Nanobody designs against a MAPEG family protein from Myriangiales

Target sequence: MAPNLAILSIPAYWLLSLAPHSYALTIASGGSISKFDNRNPRSSTYIDALRKRLSPSDFARYERAEAAHRNGFENLPLYAAAVFAGLLADGVGKGGLVTGNATGESLRKFIYSFFAVRATYNLVYIATADNKKTWIRSALYFLGVGLCIGEFVRAAKVLGD

Starting nanobody, numbered sequentially along the chain: DVQLVESGGGLVQPGGSLRLSCAASGFTDDIDFVGWFRQAPGKEREFIGAIIWWNQVPFYAVSEKGRFTISRDNSKNTLYLQMNSLRPEDTAVYYCAAIELIPILGLDGPYWGQGTLVTVSS

Folding the sequences together gives this model.
Amino acid sequence: MAPNLAILSIPAYWLLSLAPHSYALTIASGGSISKFDNRNPRSSTYIDALRKRLSPSDFARYERAEAAHRNGFENLPLYAAAVFAGLLADGVGKGGLVTGNATGESLRKFIYSFFAVRATYNLVYIATADNKKTWIRSALYFLGVGLCIGEFVRAAKVLGD
Amino acid sequence: DVQLVESGGGLVQPGGSLRLSCAASGFTDDIDFVGWFRQAPGKEREFIGAIIWWNQVPFYAVSEKGRFTISRDNSKNTLYLQMNSLRPEDTAVYYCAAIELIPILGLDGPYWGQGTLVTVSS
């Protein structure tokens, strides 16, 4: 029996959201994680030291990678809830349960679309040094949220009967 | 080829209403998002909102405070932006944009229209 891929997508998104943090640590350590000061990595003292040690472009890239990471984790509860709402909706008429890979087409499209948007978001956020392109990151953020809202609306309609 | 054609722009007095249209063509059945952006002179392009094409659920950037409504005409592959209570600050070129998603991997697009000018002036 194959595992339910919609359930597994939740920890997969967690891993996707963690990747920008790993990149930020690489920048902060100069390519060597063993040089990373892990005592208080979010303190103002630590950040001030990073700002002085790194070039302005490297520090800005570090900040963007951490922002992408925080944004990913902030969206994790919304995404996870949307997946469960979709699974509940797909279970209507099956005793409220969805087993195996009996995930509906709408829920699969939501998951694939959300990963496409979030993967793109991470790459654009980290790679884009041009301040005049911040609207791209904003648009991608709202697309991801919109996908989650769409799945909640679908589930609400199905479950409200 | 993907084509987006905006229309309905023009001059309107403050407090007035305007409905913009975006006619979409050249897509297969796999277009995923179509939305509205605007760009005032000297400013960054600003996201207004979009619709998820397959389920028609609209979503909006926070700044518009409910004055704008996005909808789709199923029979015409047309996206609308209804703008109410217009203010001089809404003066901008309004763009329609569409994105196809490559499942899991990324985005194809955005595909942009030519823009339609909205001027809010007494």

Every structure and outcome here reflects a computed view of the interface, not a laboratory measurement.

1. I104P changes a binder CDR3 residue that rests against target Y112 and shares a backbone-to-backbone hydrogen bond with it. The predicted interaction with the target suffers, and the starting design remains the parent. The variant cannot be placed reliably, so its contacts are unknown. Proline lacks an amide hydrogen and restricts the backbone, either of which could disturb how this loop meets the target.

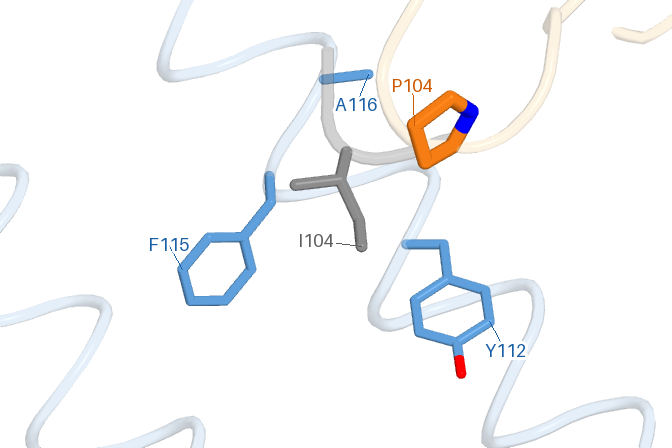
I104P laid onto the parent's pose near target Y112, F115 and A116, with the old side chain gray, the new one orange and target residues blue. Dashes in these pictures mark polar contacts in a single prediction; the discussion ignores those that don't recur across predictions.

2. W54P replaces the binder's CDR2 tryptophan, which lies against target K109 and L147. This design is predicted to be a far poorer binder than the parent and is set aside. No dependable binding arrangement emerges. Losing the broad indole ring probably removes important packing, and proline may also distort the loop.

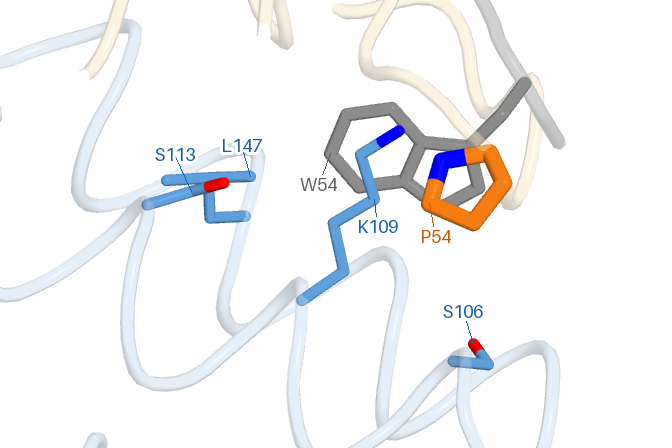
W54P beside target S106, K109, S113 and L147.

3. I104F puts an aromatic ring in place of the binder isoleucine that touches and hydrogen-bonds to target Y112. In the prediction it appears to impair binding, so the parent stands. The variant's position on the target is uncertain. Phenylalanine keeps the backbone amide hydrogen, which suggests that the difficulty here is a bulky hydrophobic side chain.

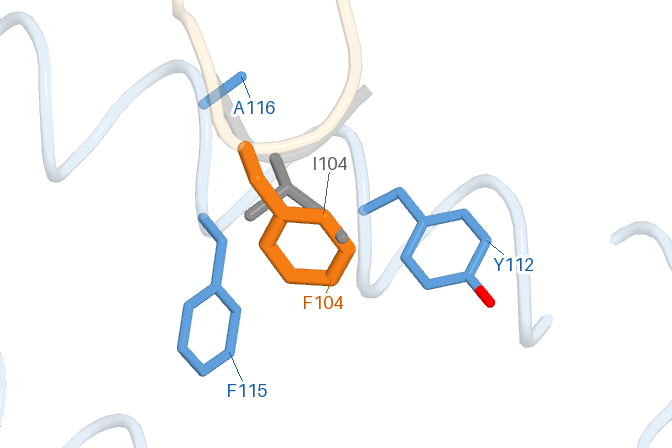
I104F with target Y112, F115 and A116.

4. L107S exchanges a binder CDR3 leucine, in contact with target T120 and L140, for a small polar residue. Predicted affinity stays about level with that of the parent, which is retained. The serine makes no lasting contact with the target, so the leucine's packing seems to contribute little in this parent.

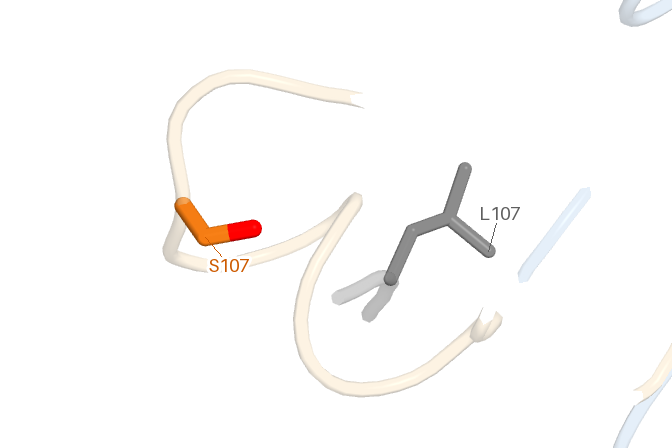
L107S, with the parent laid onto the new pose and no target residue near enough to draw.

5. I104N places a polar amide at the binder position that packs against target Y112 and bonds to its backbone. There is reason to expect stronger binding, and this design becomes the parent. N104 itself has no steady partner on the target. Elsewhere, binder D32 gains a hydrogen bond to target S113 and the backbone of binder L105 gains one to target T120, while binder L101 leaves S113. The benefit may be indirect, with a residue that tolerates solvent letting CDR3 settle differently.

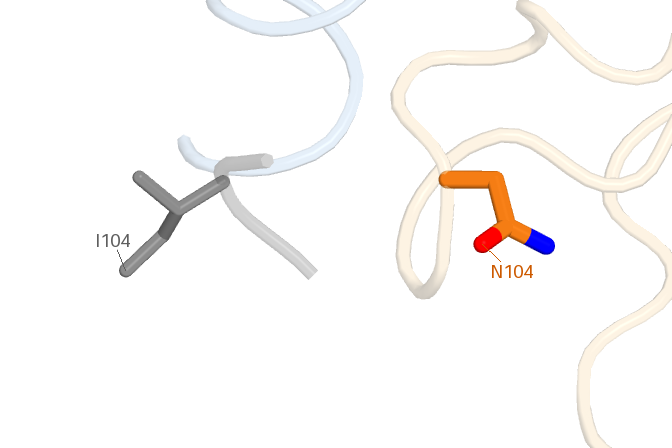
I104N, with the parent overlaid on the new pose and no target residue within drawing range.

6. D32I removes the charge from a binder CDR1 residue that hydrogen-bonds to target S113. The computed verdict is a gain, and I32 joins N104 in the parent. The isoleucine packs against S113, and binder F47, W54 and L101 pick up target L143, F110 and Y112, respectively. Binder E44 loses its hydrogen bonds to target T134 and the W135 backbone, and binder I99 loses target L143. A nonpolar side chain plausibly suits this largely hydrophobic helical surface better than a carboxylate, which is costly to bury.

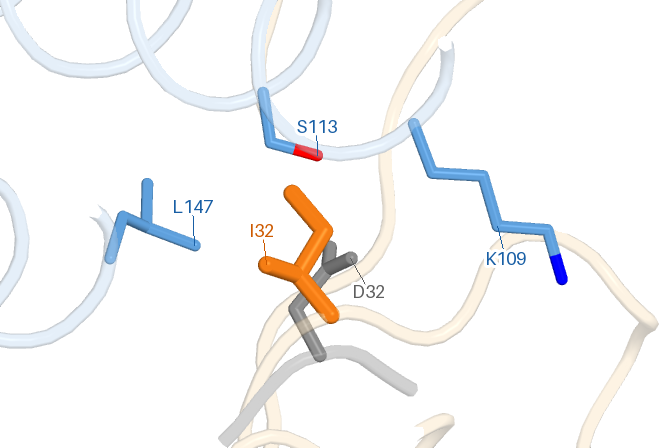
D32I among target K109, S113 and L147.

7. N104S shortens a binder CDR3 residue that has no consistent target contact. The modelled interaction is essentially unaffected, and the parent keeps N104. Serine also stays free of the target. Binder V62 and L101 gain contact with target F142 and S113, respectively, while binder L105 loses target Y112. Either small polar residue seems to serve, consistent with a role in loop shape or solvent exposure.

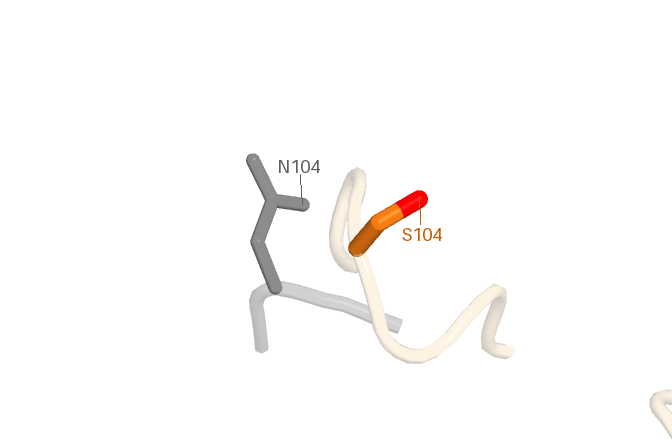
N104S, with no target residue close enough to show.

8. I32T swaps the binder isoleucine lying against target S113 for a smaller branched residue bearing a hydroxyl. The prediction is for a much poorer binder than the parent, so I32 stays. Threonine only grazes S113, and binder F47 loses target L143, although binder E44 regains its hydrogen bond to target T134. Taken with the aspartate comparison, this suggests that position 32 needs nonpolar bulk and that branching alone is insufficient.

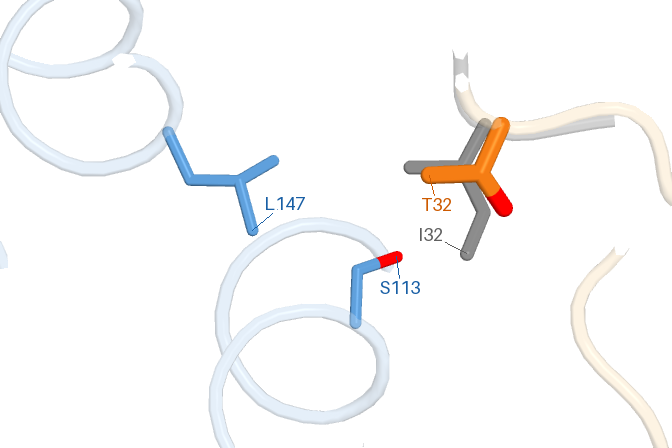
I32T next to target S113 and L147.

9. W54N replaces the binder tryptophan that, in this parent, hydrogen-bonds to target S106 and packs against S106, K109, F110 and L147. The substitution appears to impair modelled binding severely and is not kept. The prediction does not settle on a trustworthy complex. Asparagine can form hydrogen bonds, but it is probably too small to span two target helices as the indole does.

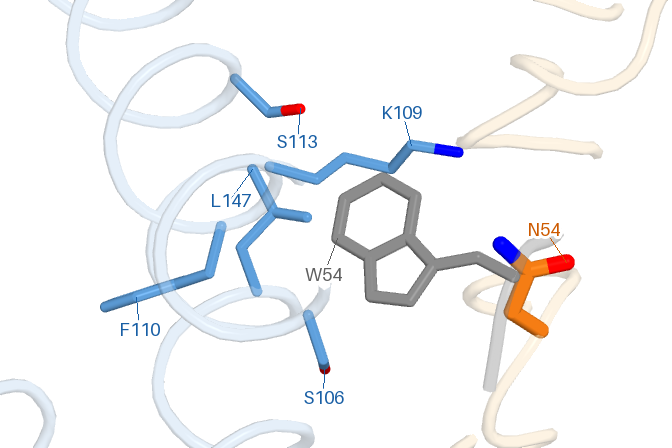
W54N with target S106, K109, F110, S113 and L147.

10. I52D introduces a charge at a binder CDR2 position that touches target L147. Predicted affinity falls sharply relative to the parent, which keeps I52. The variant's placement is too uncertain for contacts to be assigned. A likely cause is that aspartate gives up hydrophobic packing and brings an unpaired charge next to a leucine.

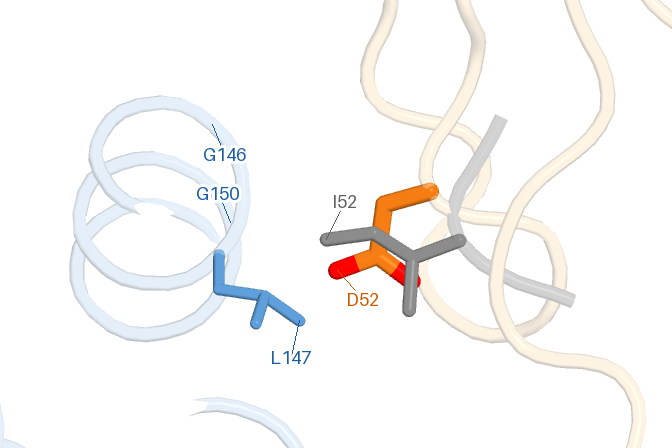
I52D near target G146, L147 and G150.

11. L105F enlarges a binder CDR3 residue that leans on target Y112. Binding is expected to be neither appreciably stronger nor weaker, and the parent is unchanged. The phenylalanine keeps Y112 and also reaches target F115 and A116, while binder E44 gains a hydrogen bond to target T134. These added contacts do not explain the level outcome, and they caution against judging a design by how much it touches.

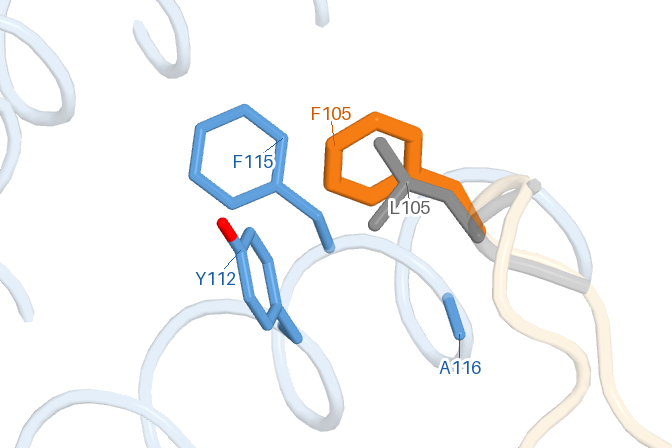
L105F alongside target Y112, F115 and A116.

12. W54Y and L101A are made together. Binder W54, in CDR2, contacts target S106, K109, F110 and L147, with a hydrogen bond to S106, while binder L101, in CDR3, touches target Y112. The predicted verdict on the pair is a loss, and neither is carried forward. Y54 retains only K109, whereas A101 still reaches Y112. New hydrogen bonds link binder E44 to target T134 and the W135 backbone, and the binder I102 backbone to Y112. Reduced packing at position 54 would fit the other tryptophan replacements, but its effect cannot be separated from that of L101A.

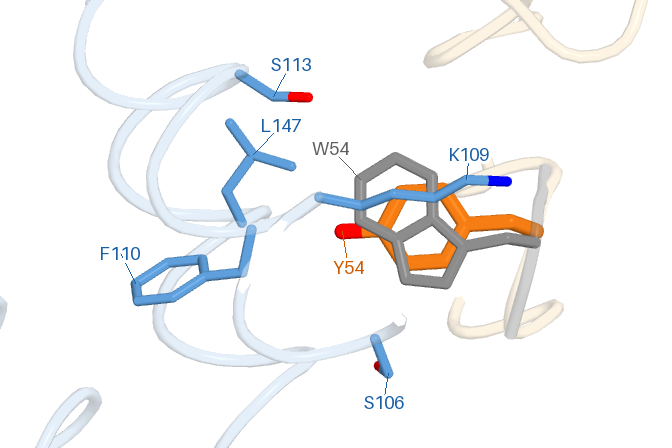
W54Y with target S106, K109, F110, S113 and L147.

13. V57H alters a binder CDR2 valine that sits against target G150 and V153. The computed interaction is largely unaffected, and V57 remains in the parent. Histidine holds both contacts and adds target I149, and binder E44 gains a hydrogen bond to target T134. The absence of a side chain on G150 may leave room for a flat ring.

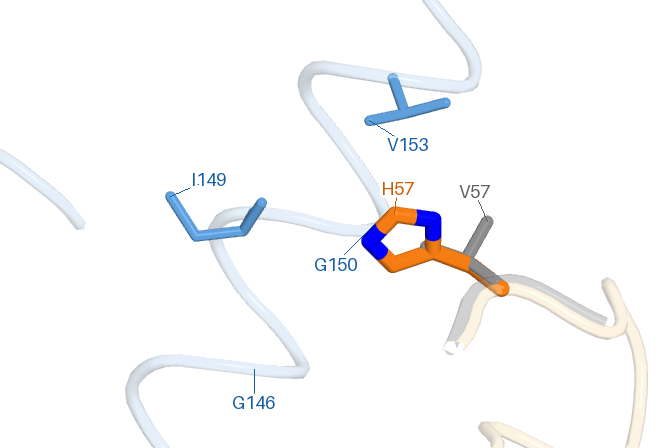
V57H beside target G146, I149, G150 and V153.

14. V57L lengthens the same binder valine over target G150 and V153. This design is predicted to bind less well than the parent and is dropped. Leucine touches target I149 and V153 but loses G150. Since valine and histidine both keep that contact, a close fit over the glycine may matter more than added hydrophobicity.

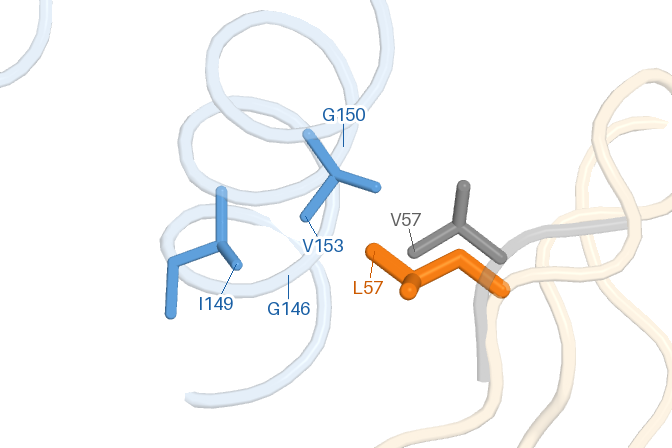
V57L beside target G146, I149, G150 and V153.

15. D108V and P110F change two binder CDR3 residues, neither of which has a persistent target contact. Predicted affinity increases over the parent, and both substitutions are kept. V108 packs against target A116, V117 and T120 and makes a backbone hydrogen bond to T120, while binder F110 meets target L140 and L143. Binder I99 regains L143, binder L107 moves from target A116 to A119 and L123, and binder L101 and L105 both leave target Y112. The loop seems to shift so that nonpolar side chains cover hydrophobic faces of two helices, though neither substitution can be credited alone.

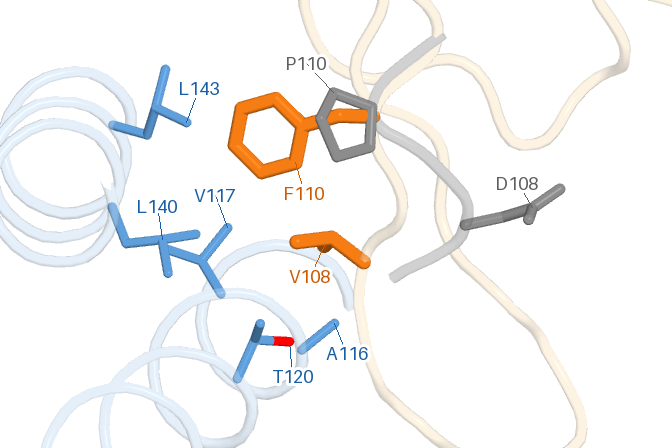
D108V and P110F, with the parent laid onto the new pose, near target A116, V117, T120, L140 and L143.

The best design overall carries D32I, I104N, D108V and P110F. It is predicted to bind far better than the start, and its interface is modelled with confidence.

Final sequence: DVQLVESGGGLVQPGGSLRLSCAASGFTDDIIFVGWFRQAPGKEREFIGAIIWWNQVPFYAVSEKGRFTISRDNSKNTLYLQMNSLRPEDTAVYYCAAIELIPNLGLVGFYWGQGTLVTVSS

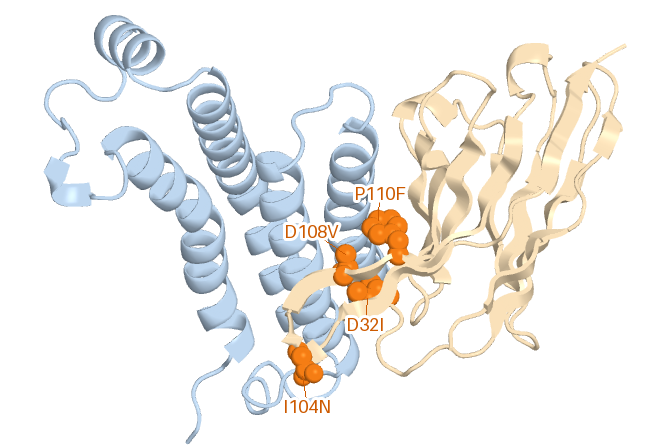
The whole final complex, with the target pale blue, the binder pale orange and side chains that differ from the start as orange spheres.

The predictions favor a binder that covers this target's helices with mostly nonpolar side chains. In CDR1 and CDR2, that means isoleucine at 32 against target S113, isoleucine at 52 against target L147, and tryptophan at 54 bridging target K109 and L147. Binder position 57 accepts valine or histidine, both of which lie over target G150. In CDR3, the preference is for a small polar residue at 104, together with the pair V108 and F110 facing target A116, V117, T120, L140 and L143.

The modelled interface also includes binder F33, F47, F59 and A61 along the target helix from A139 to L147, and binder F37, E44, R45 and W112 around target W135. None of these is varied, so their importance is inferred from contacts alone.

The predictions argue against aspartate or threonine at binder position 32, aspartate at 52, proline or asparagine at 54, leucine at 57, and proline or phenylalanine at 104. Tyrosine at 54 is also disfavored, at least when paired with L101A. Extra contacts from phenylalanine at 105 or hydrogen bonds from binder E44 bring no evident predicted benefit.